# A minibinder interface on a DUF2946 family protein

## The covered surface

The binder covered a patch of helices, strands and loops on a DUF2946 family protein from Alcaligenaceae. Aromatic and aliphatic side chains made much of this surface nonpolar, while asparagines, glutamines and basic residues offered polar partners.

Target sequence: MDKNVLDAIKKWPDVPAVYGWLSLDLNGKWKLHPAGSYQPGKPGESIGSPQINDFINRNYAATDNGEWFFQNGPQRVYVSLAHAPHVLHLAEDGHTLDTHTRQTVQAIQAWYLDEQGFLYAQTNLGAGIICGRDTAQVIEHFSIHHSNDNGASLGSLSEKHLLELDQGQQLDVSYEQHPEYSAPLQQIDSRLIPEKLHFIAWPRAK

Starting sequence of the 67-residue minibinder: DDEKQLEALLEVVKEEDPELYEEAKKVAEKHDTPEEKLKAALDYVAEVTKRKNSILYILIFFHVFNI

Predicted structure:
């Protein structure tokens, strides 16, 4: 967070938080919902100003409860999440993952694939979804083997692996170009993602 | 820098809501120091824009604290 934002919180401690004004879409874009009008599935309005987008990116954080927010000076703006608090994309090297806020993922603790084909990761930065454009290329970096198969075949993610995941098996992913991204892979119901990855997709005023 | 922050506040308000701008100026002018002017004007504008559900309620904090 910016130093003057941290100082503003101390100087103006009583500015109310706001809900439903800001959302993060699957493409990693910040969207505005006038009058706090966010509803799941509403696209919102694009924020075209690079200066506003950069300010949001620098001042984006989470509470201990997994509620993500933009700290707008003394005003906390809670964020509604289409899928995850980080939207991850491939860097120029074709294998490193960066967040939509331009942070580099250092490590991945677990991979999750949902029934709709979305790929999620629990990262050292928190939960992320791989952006749709990069999902196939990220999966191409996977070398798959079974946790309980003694030195079994390393191979690309296949239809057989998808069936095994659907049956509740856990697979091990080796990510050759970035070994810190190697982690278990499981299938999970999309509705269970927020609980499993410890975030609140739709913060609301109490 | 309270003086620059007050200028940023009044500029964005003037562009988006000229009547509120005139009100905010009057509120600020009741105070002596830049710090007092800023707090009074920001509190006033925030309260009005919150009641109106105006986008300015978000924009004022951005413009004041991203300078």
């Amino acid at each position: 967070m910016d130093k003057n934002v941290l100082d503003a919180i101390k100087k103006w401690p009583d500015v109310p938080a706001v809900y439903g004004w800001l959302s993060l879409d699957l493409n990693g874009k910040w969207k505005l919902h006038p009058a706090g009008s966010y509803q799941p599935g509403k696209p919102g309005e694009s924020i075209g100003s690079p200066q506003i987008n950069d300010f949001i990116n620098r001042n984006y954080a989470a509470t201990d409860n997994g509620e993500w927010f933009f700290q707008n000076g003394p005003q906390r703006v809670y964020v509604s999440l289409a899928h995850a608090p980080h939207v991850l994309h491939l860097a120029e090297d074709g294998h490193t993952l960066d967040t939509h806020t331009r942070q580099t993922v250092q490590a991945i603790q677990a991979w999750y694939l949902d029934e709709q084909g979305f790929l999620y990761a629990q990262t050292n930065l928190g939960a992320g979804i791989i952006c749709g454009r990069d999902t196939a290329q990220v999966i191409e970096h996977f070398s798959i083997h079974h946790s309980n198969d003694n030195g079994a075949s390393l191979g690309s993610l296949s239809e057989k692996h998808l069936l095994e995941l659907d049956q509740g098996q856990q697979l091990d992913v080796s990510y050759e170009q970035h070994p810190e991204y190697s982690a278990p892979l499981q299938q999970i119901d999309s509705r269970l993602i927020p609980e499993k990855l410890h975030f609140i997709a739709w913060p609301r005023a109490k | 820098d309270d003086e620059k922050q007050l200028e940023a506040l009044l500029e964005v308000v003037k562009e988006e809501d000229p009547e509120l701008y005139e009100e905010a100026k009057k509120v600020a002018e009741k105070h002596d120091t830049p710090e007092e002017k800023l707090k009074a004007a920001l509190d006033y504008v925030a309260e009005v824009t919150k009641r109106k559900n105006s986008i300015l309620y978000i924009l004022i904090f951005f413009h004041v604290f991203n300078i």

Binder helix 4 supplied most of the starting interface, meeting target Trp12, Trp21, Phe55 and the segment from Asn72 to Gln75. Helix 3 also rested against target Trp12, and helix 1 reached target Lys11. A script chose the changes, and each variant was made from and compared with the best design so far, termed the incumbent. All structures, and all gains or losses described here, were estimated by computation rather than measured.

## Helix 4 and its neighbours

The first variant combined binder Lys39 to Ile with Phe65 to Trp, and was predicted to impair binding greatly. Lys39 had only grazed target Trp12, whereas the isoleucine lay against it. Binder Phe65 had contacted target Ala8, Trp12, Gly73 and Pro74, with a backbone hydrogen bond to Asn4; the tryptophan kept all this and added packing against Asn4. These contacts did not explain the loss, and neither change was isolated.

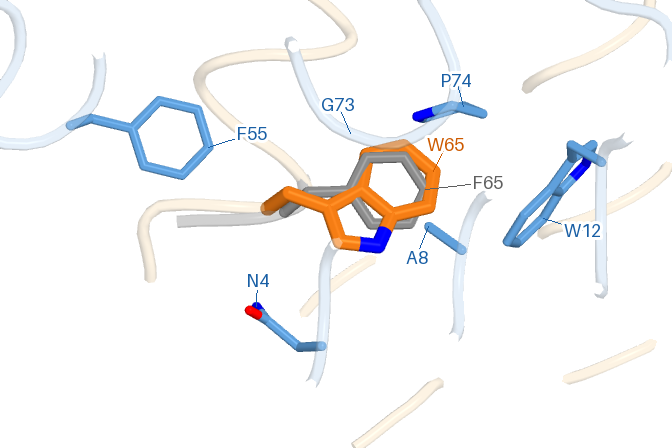
Binder Phe65 to Trp among target Asn4, Ala8, Trp12, Phe55, Gly73 and Pro74, with the old side chain gray, the new one orange and target residues blue. The close-ups each come from a single predicted structure, whose polar contacts are dashed; a bond that most other predictions lack is treated as absent in the text.

Changing binder Tyr57 to Phe had a strongly negative predicted effect. The tyrosine, in helix 4, had lain against target Val18 and formed a backbone hydrogen bond with Gln75, but the variant could not be placed reliably. Only a hydroxyl group was removed, and the original contacts did not reveal why it mattered.

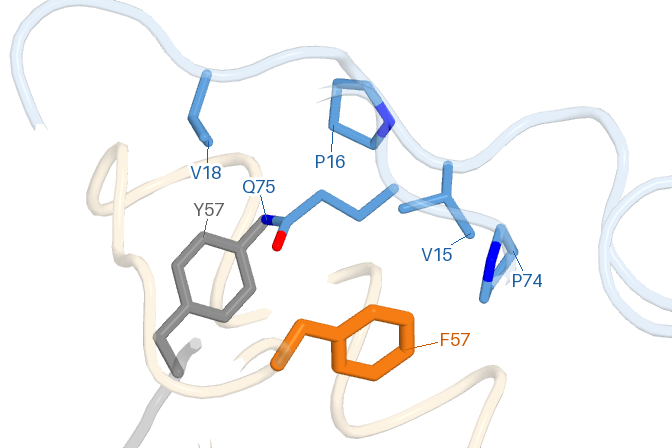
Binder Tyr57 to Phe, with target Val15, Pro16, Val18, Pro74 and Gln75.

Together, binder Lys50 to Tyr and Phe61 to Trp were predicted to impair binding severely. Position 50, in helix 3, lost its marginal contact with target Pro16. The tryptophan retained the phenylalanine's partners, target Val15, Asn72, Pro74 and Gln75, and binder Tyr57 gained contact with target Trp21. The larger ring may have fitted less well, although the contacts gave no clear cause.

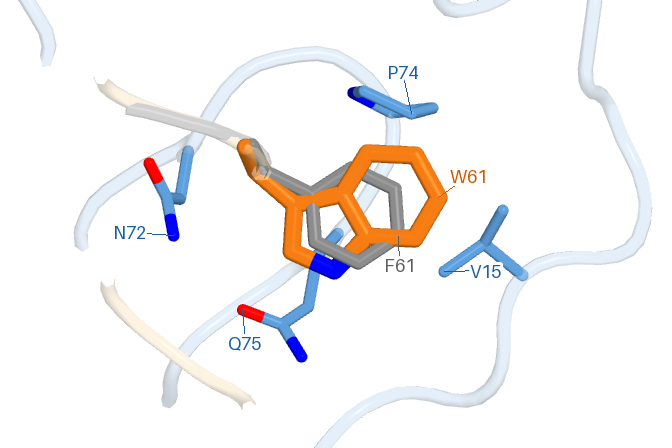
Binder Phe61 to Trp, beside target Val15, Asn72, Pro74 and Gln75.

## The helix 1 edge

For binder Asp2 to Leu, the predicted effect was large and negative. The aspartate had formed a salt bridge with target Lys11, which leucine cannot do, and the variant had no dependable binding arrangement. This suggested that the charge pair helped to position the binder.

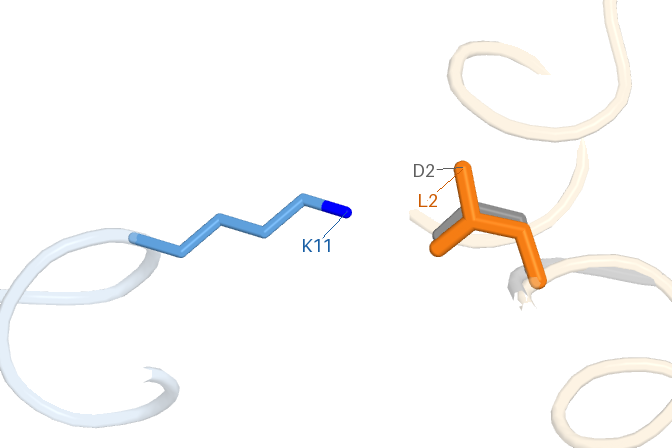
Binder Asp2 to Leu near target Lys11, with the variant overlaid on the incumbent's pose.

## Around target Lys11, Trp12 and Pro74

Binder Phe65 to Tyr was predicted to impair binding markedly. The new ring kept most of the old contacts, but formed a hydrogen bond with target Trp12 in place of packing against it. Binder Leu42 also lost contact with that tryptophan, while binder Tyr57 gained contact with target Trp21. The hydrogen bond apparently did not repay the loss of nonpolar packing.

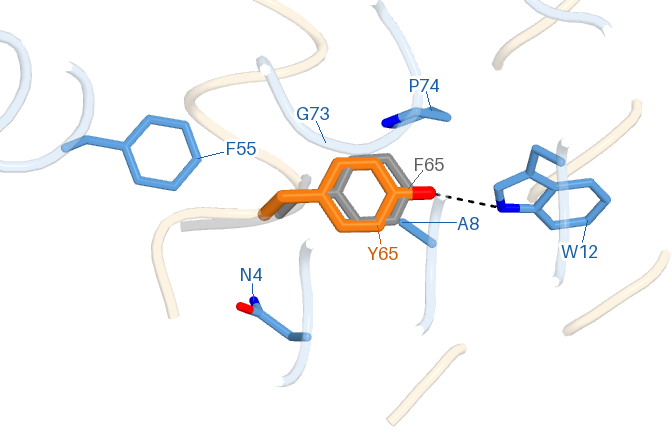
Binder Phe65 to Tyr, among target Asn4, Ala8, Trp12, Phe55, Gly73 and Pro74.

The change of binder Glu3 to Lys, in helix 1, had a strongly negative predicted effect. The glutamate had made no persistent target contact, and the variant's placement was uncertain, so contacts offered no explanation. Reversing a charge beside binder Asp2 may have made this edge less attractive to target Lys11.

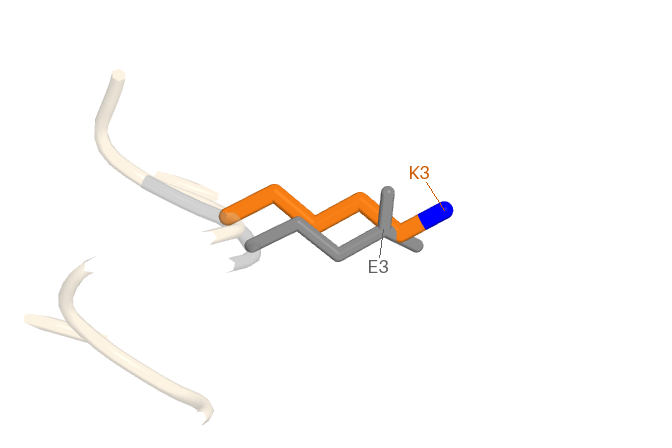
Binder Glu3 to Lys, with no target residue close enough to be drawn.

Pairing binder Glu35 to Pro with Phe65 to Tyr was predicted to impair binding greatly. Position 35 lost its contact with target Lys11, and the tyrosine again exchanged packing against target Trp12 for a hydrogen bond. Proline might have disturbed helix 3, but the tyrosine alone had already produced a large loss.

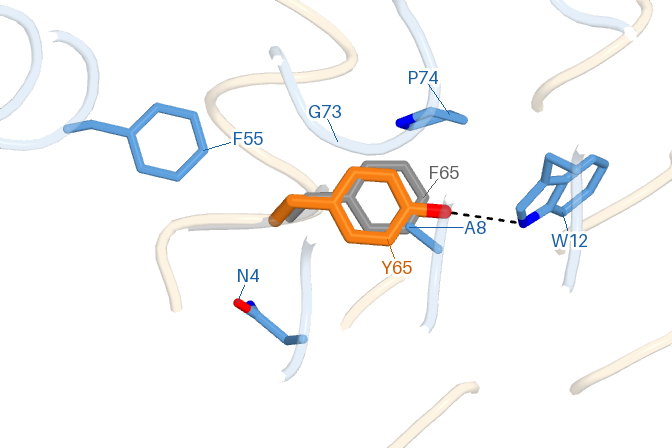
Binder Phe65 to Tyr in the paired variant, with target Asn4, Ala8, Trp12, Phe55, Gly73 and Pro74.

With binder Phe65 to Lys, the predicted effect was sharply negative. A flexible, charged side chain replaced the ring that had met target Ala8, Trp12, Gly73 and Pro74, and no reliable complex emerged. Burying a charge against this largely nonpolar surface was probably costly.

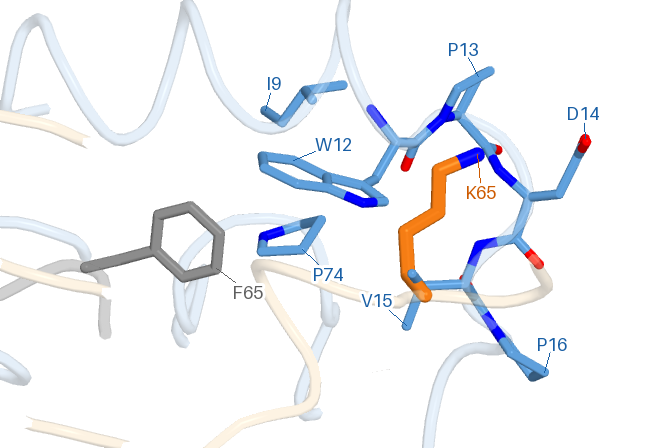
Binder Phe65 to Lys, overlaid on the incumbent's pose, with target residues including Ile9, Trp12, Val15 and Pro74.

Binder Phe61 to Lys was predicted to impair binding severely. The phenylalanine had spanned target Val15, Asn72, Pro74 and Gln75, whereas the lysine variant could not be positioned with confidence. A flat, nonpolar ring seemed better suited to covering these residues.

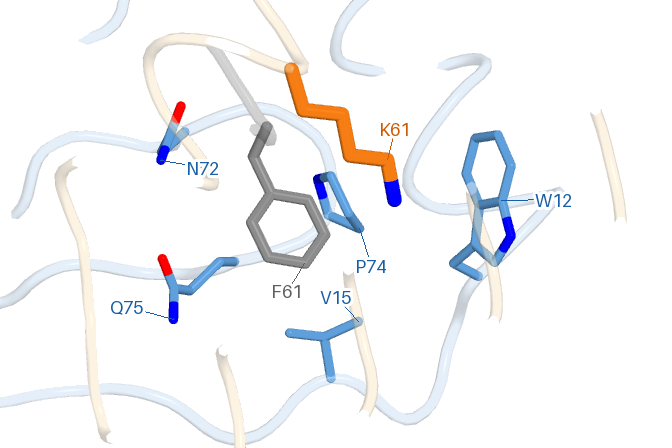
Binder Phe61 to Lys, with target Trp12, Val15, Asn72, Pro74 and Gln75.

The variant carrying binder Lys50 to Arg and Phe61 to His had a large negative predicted effect. Its placement was too uncertain to show what became of the light contact with target Pro16 or the packing around target Pro74. Arginine preserved the charge, so the smaller, more polar ring of histidine was a plausible cause, though it was not tested alone.

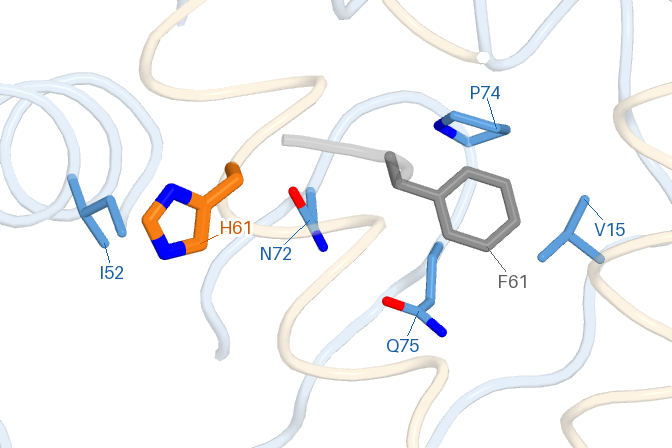
Binder Phe61 to His, overlaid on the incumbent's pose, with target Val15, Ile52, Asn72, Pro74 and Gln75.

Changing binder Leu38 to Tyr was predicted to impair binding greatly. The leucine had rested against target Trp12 from helix 3, and the variant lacked a trustworthy pose. A bulkier, rigid side chain may not have fitted there. The starting design remained the incumbent.

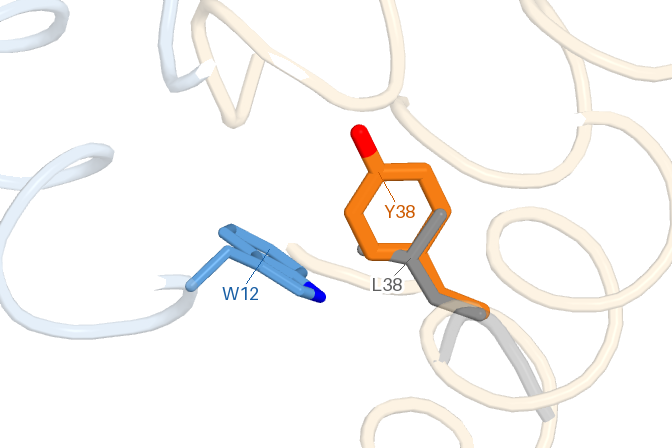
Binder Leu38 to Tyr beside target Trp12, overlaid on the incumbent's pose.

Binder Asp2 to Glu was predicted to improve binding, and this variant became the incumbent. The salt bridge with target Lys11 persisted, while binder Glu35 lost its contact with that lysine. Glutamate carries the same charge on a longer side chain, which may have allowed better pairing geometry. Taken with the leucine result, this pointed to a preference for an acidic residue.

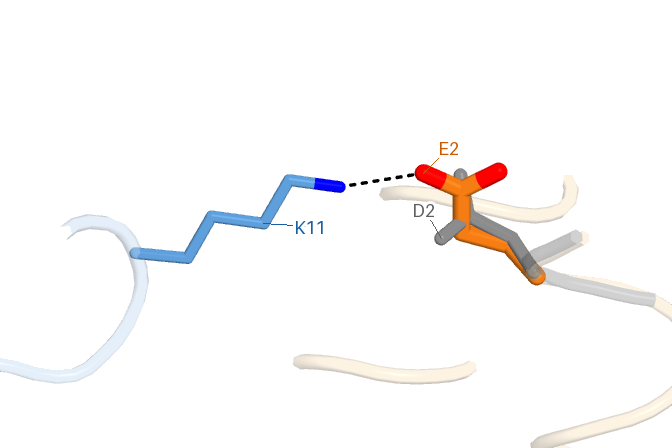
Binder Asp2 to Glu, with target Lys11.

## Helix 4 along target Trp21 and Phe55

With Glu2 carried forward, binder Phe62 to Met and Phe65 to Lys together had a strongly negative predicted effect. Phe62 had contacted target Gln51, Ile52 and Phe55 and formed a backbone hydrogen bond with Asn72, while binder Phe65 had covered the patch around target Trp12. Without these rings, the binder could not be placed reliably. Lysine at position 65 had already been damaging alone, so the methionine's effect remained unknown.

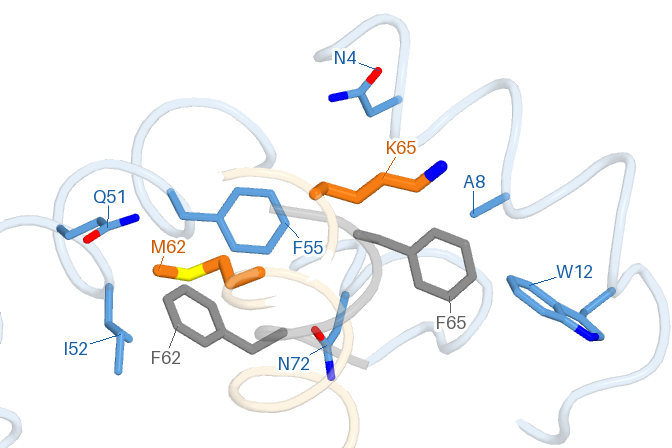
Binder Phe62 to Met and Phe65 to Lys, with target Asn4, Ala8, Trp12, Gln51, Ile52, Phe55 and Asn72.

The combination of binder Ile58 to Leu and Phe65 to Val had a positive predicted effect, and both changes entered the incumbent. The leucine preserved packing against target Trp21 and the backbone hydrogen bond with Asn72. The valine gave up target Ala8, Trp12 and Pro74, kept Gly73, reached Phe55 and made a backbone hydrogen bond with Asn4.

Elsewhere, binder Val64 now met target Trp12, and target Lys11 gained packing from binder Glu2 and a hydrogen bond from binder Gln5. Binder Phe62 lost contact with target Gln51, and binder Asn66 lost its hydrogen bond to target Arg58. A smaller nonpolar residue at position 65 may have let the binder settle differently, but neither change could be credited alone.

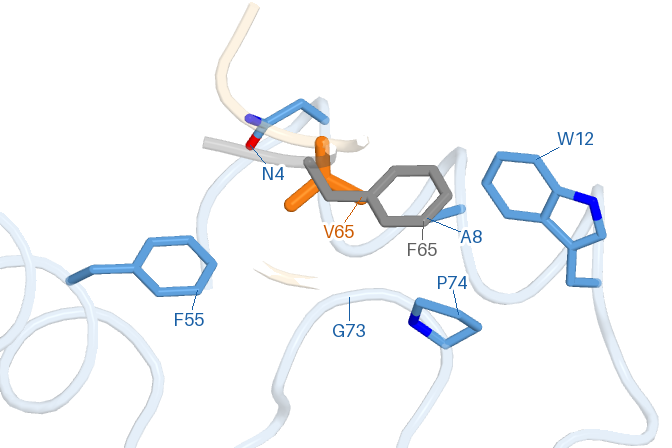
Binder Phe65 to Val, among target Asn4, Ala8, Trp12, Phe55, Gly73 and Pro74.

Binder His63 to Phe was predicted to impair binding greatly, and the incumbent was retained. Neither side chain at this helix 4 position made lasting contact with the target, so the contacts left the result unexplained.

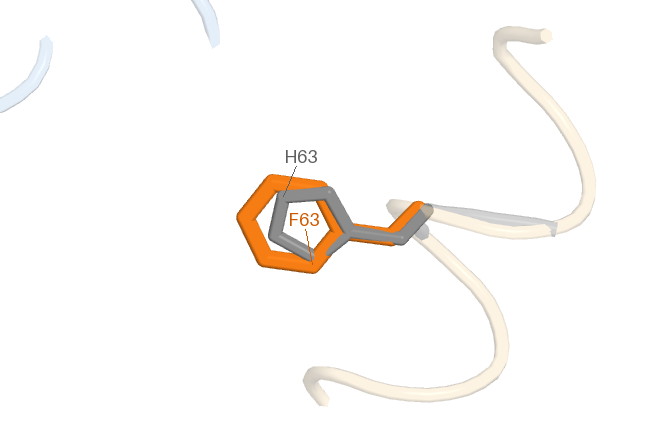
Binder His63 to Phe, with no target residue near enough to be drawn.

## The interface as a whole

The best design carried Asp2 to Glu, Ile58 to Leu and Phe65 to Val. It was predicted to bind far better than the starting design, and its interface was modelled with confidence.

Final sequence: DEEKQLEALLEVVKEEDPELYEEAKKVAEKHDTPEEKLKAALDYVAEVTKRKNSILYLLIFFHVVNI

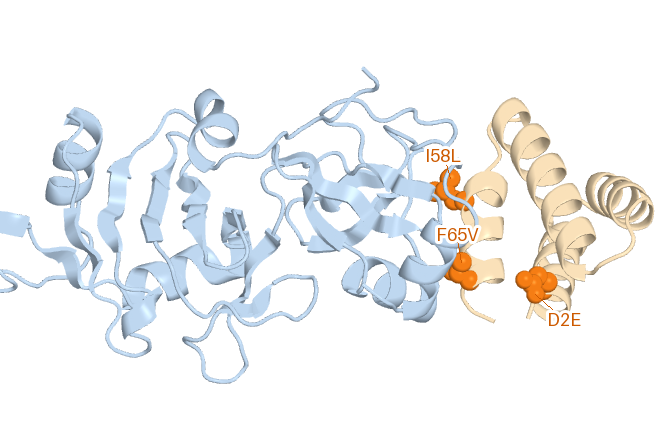
The final complex, with the target pale blue, the binder pale orange and side chains that differ from the start as orange spheres.

The predictions favored an interface carried by nonpolar side chains on binder helix 4. Binder Ile55 and Leu58 covered target Trp21, binder Phe61 lay across target Val15 and Pro74, and binder Phe62 met target Ile52 and Phe55. Tyrosine was preferred to phenylalanine at binder position 57, beside target Val18. Binder position 65 appeared to suit a nonpolar residue no larger than phenylalanine, with valine favored in the company of Leu58. Target Trp12 was best served by aliphatic partners, namely binder Leu38, Leu42 and Val64, and target Lys11 by an acidic residue at binder position 2, preferably glutamate.

On the binder, the predictions argued against lysine at positions 3, 61 and 65, tyrosine at 38 and 65, leucine at 2, and phenylalanine at 63. Tryptophan at 61 or 65 and histidine at 61 were also disfavored, though only in paired changes. Overall, they favored keeping the charge pair and the nonpolar character of the interface over adding bulk or polarity to it.